Biochemist: Which surface of the target, an 8-oxoguanine DNA glycosylase/AP lyase, does this minibinder cover?

Structural biologist: A patch of loops and adjoining helices that mixes aromatic, polar and basic side chains. Every structure and outcome here is predicted, not measured.

Biochemist: The target sequence is: MTEIKRLTSEYKKKRSQIRRRLKEFGDLYKRGKDEEIFSELCFCLFTPQSKAVWCDKAVKELRSSNLLFDGSSRAIASRLKGLVRFHNNKASYVVAARRVFRNGSGLDVRSKLDAGDILSSRDWLVENIKGLGYKEATHFLRNIGLGKGMAILDVHILRNLKRYRVIAKIPSSMSRKNYLKIEERMRDFSNRIRIPMEELDLLFWSDETGHVFK

The starting binder, our first running best, is: YNPTPGEREEAEEEAREFAKFSKDELRARLRTLPPSSYAYWLVRRVLRVKESGRDSPAKYDEMYEEFFKEDYF

A model of the two together, with the target as the first chain:
């Protein structure tokens, strides 16, 4: 109880900043270009075992050098090296993802997603985008404005869910079944403490890092 | 994190490349790398193995298992 009171007190202090950050994700799904949406997908492909600031830098460098949309796996890997873990595999994931979304000379990311059935769209992403697990798919959907009511179950979020006894143990691997089960437990906790799921995510991250970040 | 076999092989190969350098060469690299970067994190761990005086294949295998337990991010 004391820990929950501390959490809700911190939420009251940071609520305006958290809500502002959520609005800053914007609505790339509705108003963004497919290139911007694909760039967010690549950011999320880079995040496994890598720091977000370096993943963001990597995407920006790949865009400015015209490699993200048209570069070879080898060229992309060379730019990723030292910035993110698994740079060769992640470069191959980018190239594979481009093939899934290529439509003529451009990309068509938006048509593969259904905002009216976003859970189905998340399943589709995990099944069809090599290197994209449920955490990465959920993170991507949040970053393009389709993340309401879903949980990005990264290590920091899982650590906090254990801390507040929402889960007893952090699983060693994350099946679809386990992801959905933990996500529902987090939703129940969110409802009980009256902090929306997407705001609780940012609150937990701000408590761990001192920054509200993407 | 549960890496794919390809991801595990890639991480191990990268660490083996740094293991070819001397302690002094690795220390020099650390001075030029951003401390928050993946490269800094990797070189520091290879250097730790070398400084232990147990620079053997078995010691690097132990280091690789710890890679996937630690949160770099």
């Amino acid at each position: 109880m004391t820990e929950i009171k501390r959490l809700t007190s911190e939420y009251k202090k940071k609520r305006s900043q958290i809500r502002r950050r959520l609005k800053e994700f914007g609505d790339l799904y509705k108003r963004g270009k497919d290139e911007e949406i694909f760039s967010e997908l690549c950011f999320c492909l880079f995040t496994p075992q890598s720091k977000a600031v370096w993943c963001d830098k990597a995407v920006k460098e790949l865009r400015s050098s015209n490699l993200l949309f048209d570069g070879s796996s080898r060229a992309i890997a060379s730019r990723l090296k030292g910035l993110v873990r698994f740079h060769n595999n992640k470069a191959s994931y980018v190239v594979a993802a481009r093939r899934v979304f290529r439509n003529g000379s451009g990309l068509d990311v938006r048509s593969k997603l259904d905002a009216g059935d976003i859970l189905s769209s998340r399943d589709w992403l995990v099944e069809n985008i090599k290197g994209l697990g449920y955490k990465e798919a959920t993170h991507f959907l949040r970053n393009i404005g389709l993340g309401k009511g879903m949980a990005i179950l990264d290590v920091h979020i899982l650590r906090n869910l254990k801390r507040y006894r929402v889960i007893a143990k952090i699983p060693s691997s994350m099946s679809r079944k386990n992801y959905l089960k933990i996500e529902e437990r987090m939703r129940d906790f969110s409802n009980r403490i009256r902090i929306p799921m997407e705001e609780l995510d940012l609150l937990f991250w701000s408590d761990e890092t001192g920054h509200v970040f993407k | 994190y549960n890496p794919t076999p390809g991801e595990r092989e890639e991480a191990e190969e990268e660490a083996r490349e740094f293991a070819k350098f001397s302690k002094d060469e690795l220390r020099a690299r650390l001075r030029t790398l951003p401390p928050s970067s993946y490269a800094y994190w990797l070189v520091r761990r290879v250097l730790r193995v070398k400084e232990s005086g147990r620079d053997s294949p078995a010691k690097y295998d132990e280091m690789y298992e710890e890679f996937f337990k630690e949160d770099y991010f």

Does E7V give the binder better affinity? Its E7, in helix 1, rests against target F86 and N89 and hydrogen-bonds to Y93.

Structural biologist: No, far poorer predicted affinity, with no reliable binding mode. Valine probably lacks the reach for those contacts and cannot make the hydrogen bond.

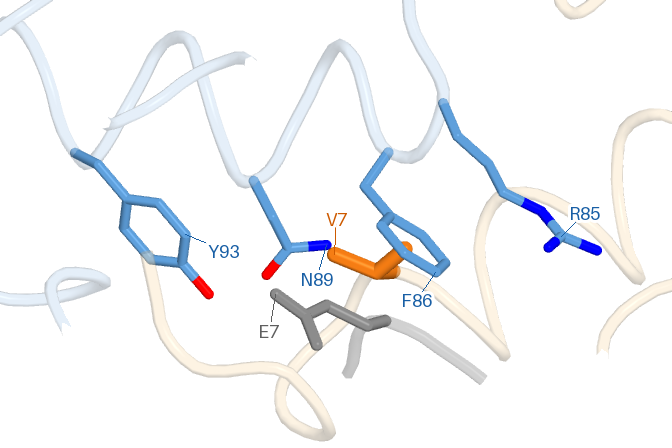
E7V overlaid on the earlier pose, with the old side chain gray, the new one orange, and target R85, F86, N89 and Y93 blue. In every panel, a dashed line is a polar contact in that particular model; the text counts only contacts that most of the models share.

Biochemist: Binder Y38, in helix 3, lies against target G82, V84 and R85. Would Y38A be a step backward?

Structural biologist: No, a predicted step forward, and it becomes the running best. A38 still touches target V84 and R85, and its backbone hydrogen-bonds to those of G82 and L83. Removing the ring apparently lets the main chains meet.

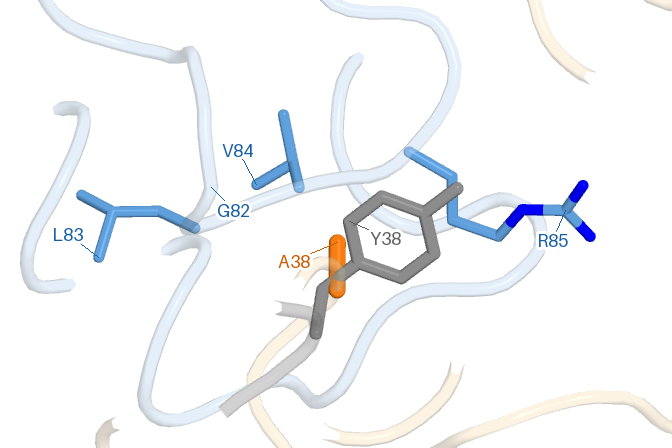
Y38A beside target G82, L83, V84 and R85.

Biochemist: Characterise the effect of A38K, at that same backbone contact.

Structural biologist: Unfavourable: modelled binding suffers greatly, and the binder's placement becomes uncertain. A long lysine may crowd the site and bring positive charge near target R85.

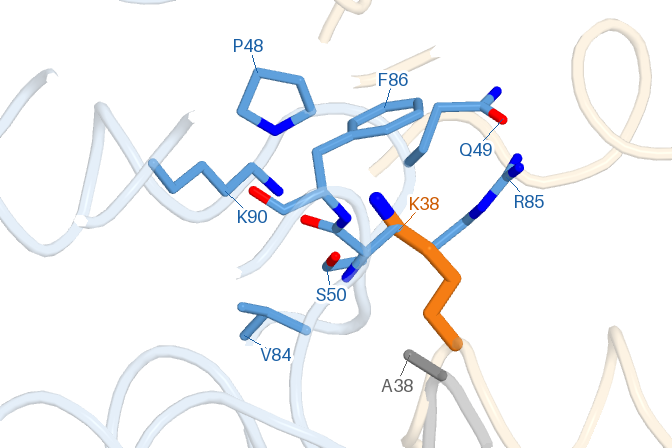
A38K overlaid on the earlier pose, near target Q49, V84, R85 and F86.

Biochemist: Binder G6, in helix 1, hydrogen-bonds through its backbone to target N89. Rate G6A: helps, hurts, or neutral?

Structural biologist: Neutral in the prediction, so glycine stays. The bond persists, and binder N2 gains one to the backbone of target S172. A methyl group seems merely tolerated.

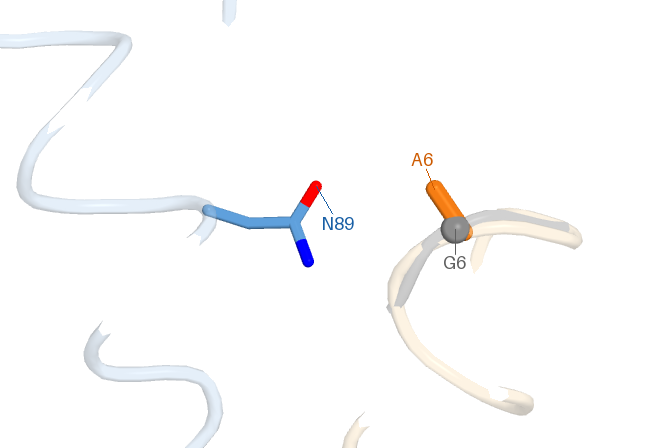
G6A beside target N89.

Biochemist: In the binder's tail, the E70 backbone hydrogen-bonds to target Q49. Should E70G be avoided?

Structural biologist: Yes, predicted binding drops. G70 loses that bond and only grazes target Q49 and R159. Glycine's flexibility may loosen the tail.

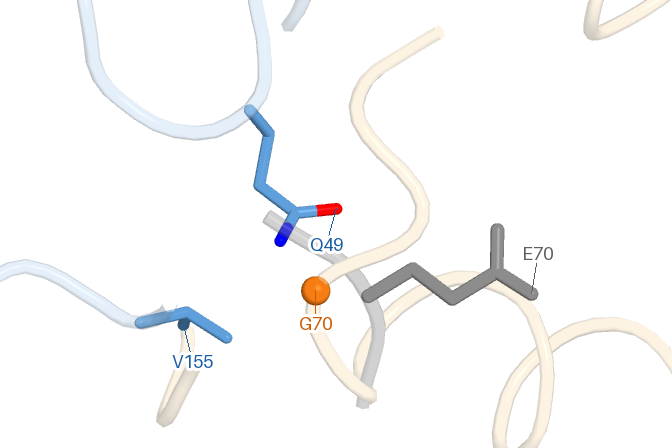
E70G beside target Q49 and V155.

Biochemist: Binder F67, in helix 4, leans on target R85. Does F67E give better affinity than the running best has?

Structural biologist: No, about equal computed affinity, so it isn't kept. The binder shifts, E67 just brushes target K51, and binder F68 loses its contacts. A new salt bridge from binder D61 to target R85 may compensate, though binder R45 also nears that positive charge.

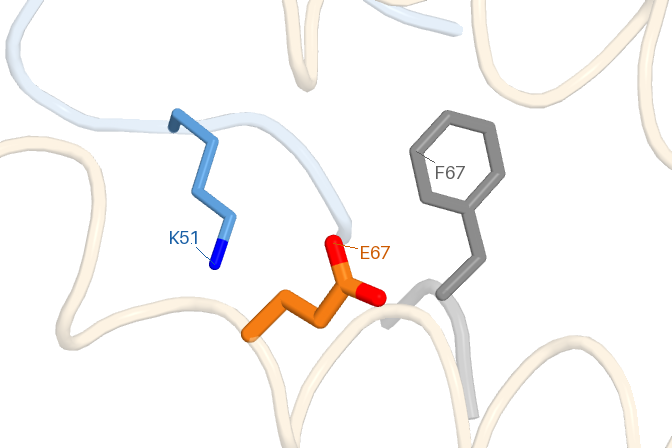
F67E near target K51, with the old binder overlaid on the new pose.

Biochemist: Binder E10, in helix 1, touches target F86 and hydrogen-bonds to the H87, N88 and N89 backbone and both asparagine side chains. Would E10K be a step backward?

Structural biologist: Yes, predicted binding worsens sharply, leaving no dependable docking. The carboxylate likely accepts hydrogen bonds from this cluster, which lysine's charged amine cannot do.

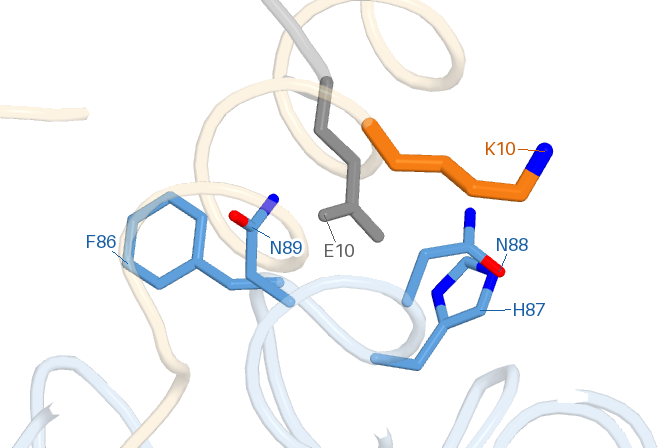
E10K overlaid on the earlier pose, near target F86, H87, N88 and N89.

Biochemist: D71, in the binder's tail, sits against target V155. Characterise the effect of D71K.

Structural biologist: Strongly unfavourable in the model, with no convincing complex. Reversed charge or extra length could be responsible; the valine contact alone doesn't explain it.

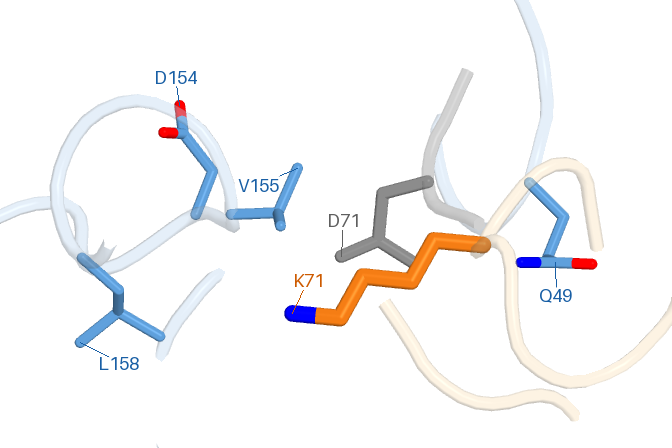
D71K overlaid on the earlier pose, near target Q49, D154, V155 and L158.

Biochemist: Back to binder E7, against target F86, N89 and Y93. Does E7K help, hurt, or make no difference?

Structural biologist: It hurts predicted binding badly, and the mutant has no clear placement. Lysine has length, but presumably cannot replace glutamate as an acceptor for target Y93's hydroxyl.

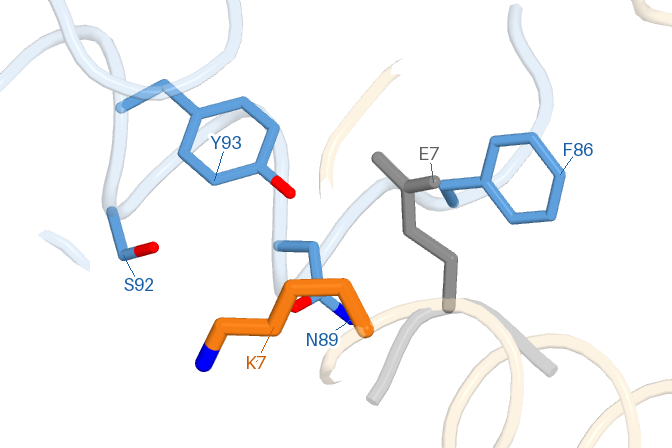
E7K overlaid on the earlier pose, near target F86, N89, S92 and Y93.

Biochemist: T4, in the binder's opening loop, only skims target Y93. Should T4Y be avoided?

Structural biologist: Yes, computed binding drops steeply, with no trustworthy arrangement. So slight a contact explains little. Perhaps the ring crowds the interface, or threonine helps start helix 1.

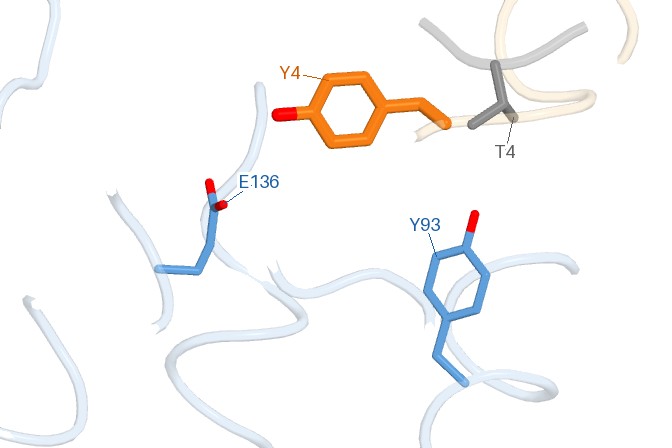
T4Y overlaid on the earlier pose, near target Y93 and E136.

Biochemist: Y72, in the binder's tail, contacts target Q49 and S50 and pairs backbones with K51. Does Y72H improve affinity?

Structural biologist: No, much poorer affinity is expected. H72 hardly meets those residues, and the backbone bond is gone. The larger tyrosine ring may be what seats this stretch.

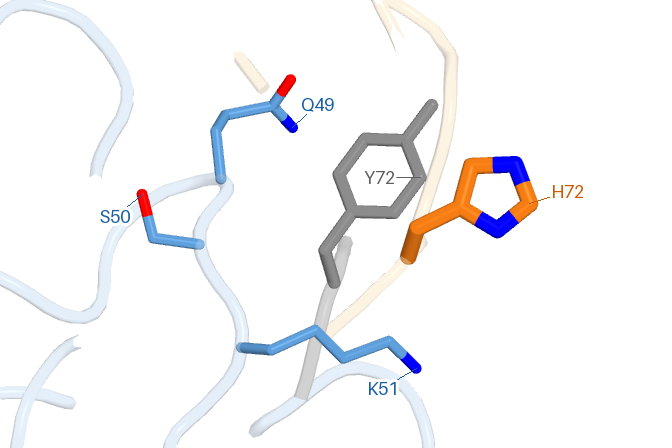
Y72H beside target Q49, S50 and K51.

Biochemist: Binder Y64, in helix 4, has no persistent target contact. Would Y64L be a step backward?

Structural biologist: No, a large predicted step forward, and it joins Y38A in the running best. L64 only grazes target R85, while binder F68 and Y72 stop packing against target R85 and S50, respectively. These contacts don't explain the gain; leucine might settle helix 4 better within the binder.

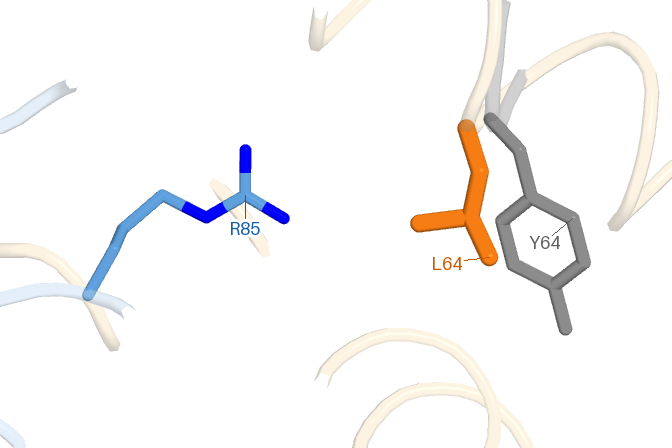
Y64L beside target R85.

Biochemist: Binder F67 still rests on target R85. Characterise the effect of F67M.

Structural biologist: Favourable: modelled binding improves, and the mutation is carried forward. M67 trades that contact for a backbone hydrogen bond to target Q49. A flexible, nonpolar side chain may let the main chain approach, whereas glutamate, tried before Y64L, makes no such bond.

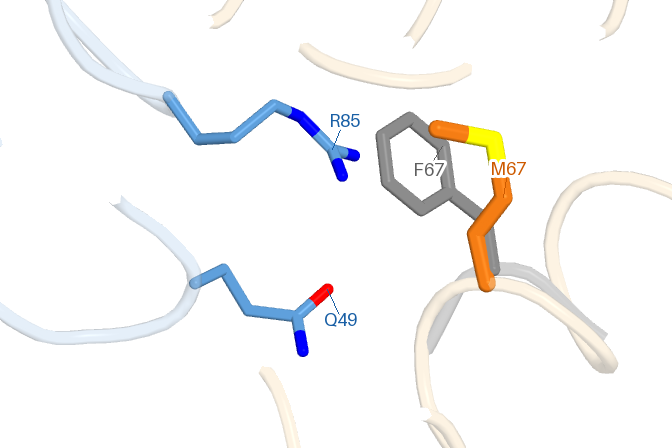
F67M beside target Q49 and R85.

Biochemist: Binder E7 now nestles against target Y93 as well as F86 and N89, keeping its hydrogen bond. How do you rate E7D?

Structural biologist: It hurts predicted binding severely. D7 still touches target F86 but bonds to N89 instead of Y93. Binder G6 and E10 each lose a bond to target N89, and binder Y1 moves onto target Y93. The charge is unchanged, so the shorter reach is the likely cause.

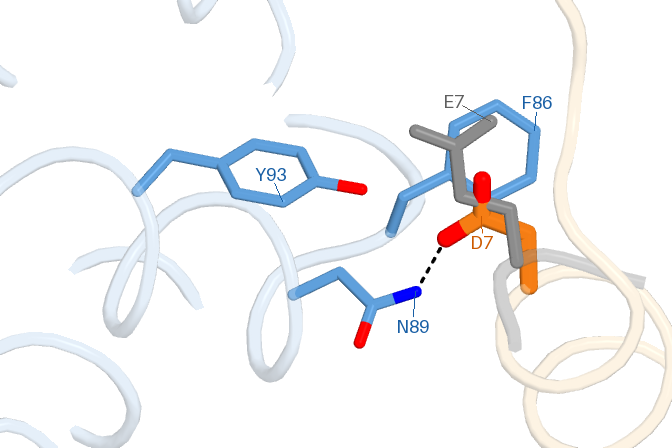
E7D beside target F86, N89 and Y93.

Biochemist: The binder's terminal F73 lies among target T47, A52, H139, W205 and K214. Should F73N be avoided?

Structural biologist: Not necessarily; it's predicted to be neutral, and the running best stands. N73 gives up that packing and makes a backbone hydrogen bond to target K51. Either the bond compensates or the ring contributes less than its contacts suggest.

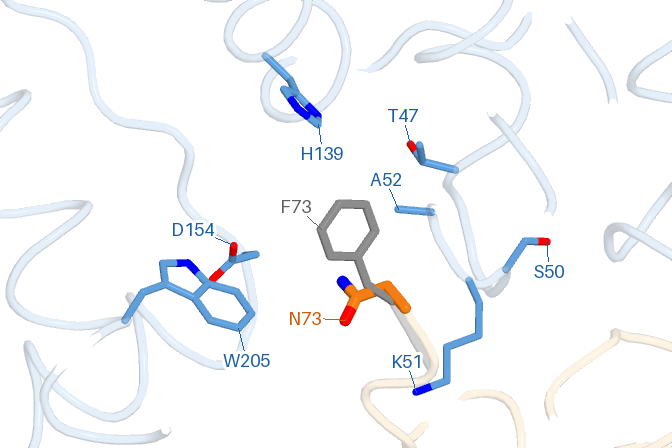
F73N beside target T47, K51, A52, H139 and W205.

Biochemist: Does E7M give better affinity than the glutamate that lies against target F86 and N89 and bonds to Y93?

Structural biologist: No, poorer computed affinity. M7 retains the packing against all of them but lacks the hydrogen bond, suggesting that fit supplies only part of glutamate's contribution. A new salt bridge from binder D71 to target R159 apparently doesn't make up the difference.

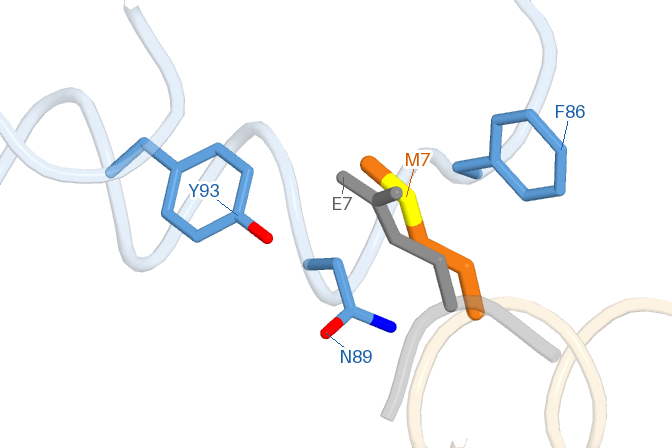
E7M beside target F86, N89 and Y93.

Biochemist: Would E7S, replacing that same glutamate and its contacts, be a step backward?

Structural biologist: Yes, predicted binding worsens greatly, and no well-defined complex emerges. Serine can hydrogen-bond, but is probably too short to reach target Y93 or cover F86.

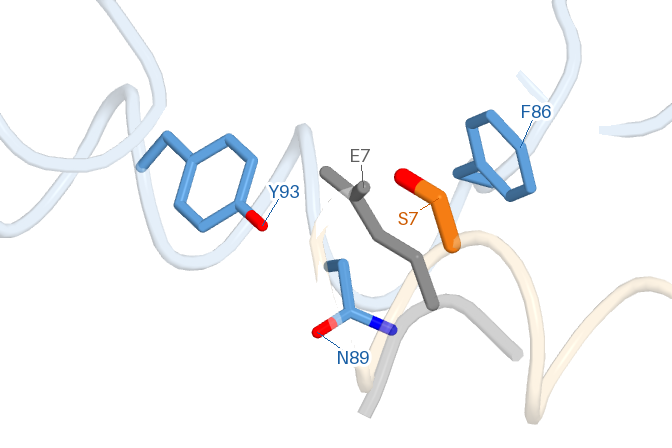
E7S overlaid on the earlier pose, near target F86, N89 and Y93.

Biochemist: Which mutant is best overall?

Structural biologist: Y38A+Y64L+F67M, which has a confidently modelled interface and is predicted to bind far better than the start. Its sequence is: YNPTPGEREEAEEEAREFAKFSKDELRARLRTLPPSSAAYWLVRRVLRVKESGRDSPAKYDEMLEEMFKEDYF

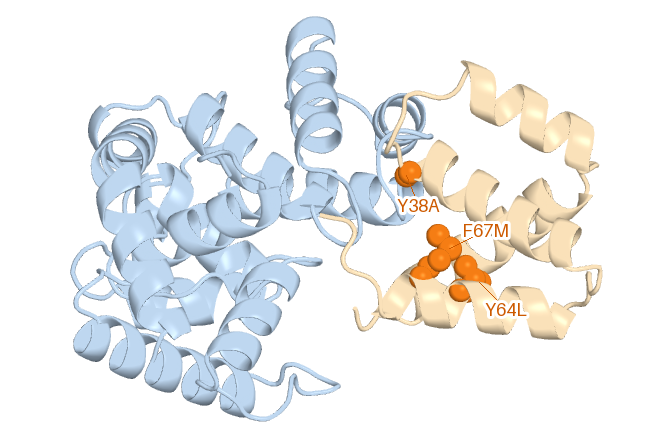
The final complex, with the target pale blue, the binder pale orange, and the side chains changed by Y38A+Y64L+F67M as orange spheres.

Biochemist: So what does this target want from a binder?

Structural biologist: The predictions favour glutamates at binder positions 7 and 10, one reaching target Y93, the other bonding to target H87 through N89. Position 7 seems to need both length and a hydrogen-bond acceptor: every replacement tried loses ground, methionine least. At binder position 38, they favour a small alanine, with the backbone meeting target G82 and L83.

In helix 4, they prefer leucine at 64 and methionine at 67 to the starting aromatics. In the binder's tail, they favour keeping E70, D71 and Y72 along target Q49 to K51 and V155, while positions 6 and 73 allow some latitude. They argue against lysine at binder positions 7, 10, 38 and 71, tyrosine at 4, glycine at 70 and histidine at 72.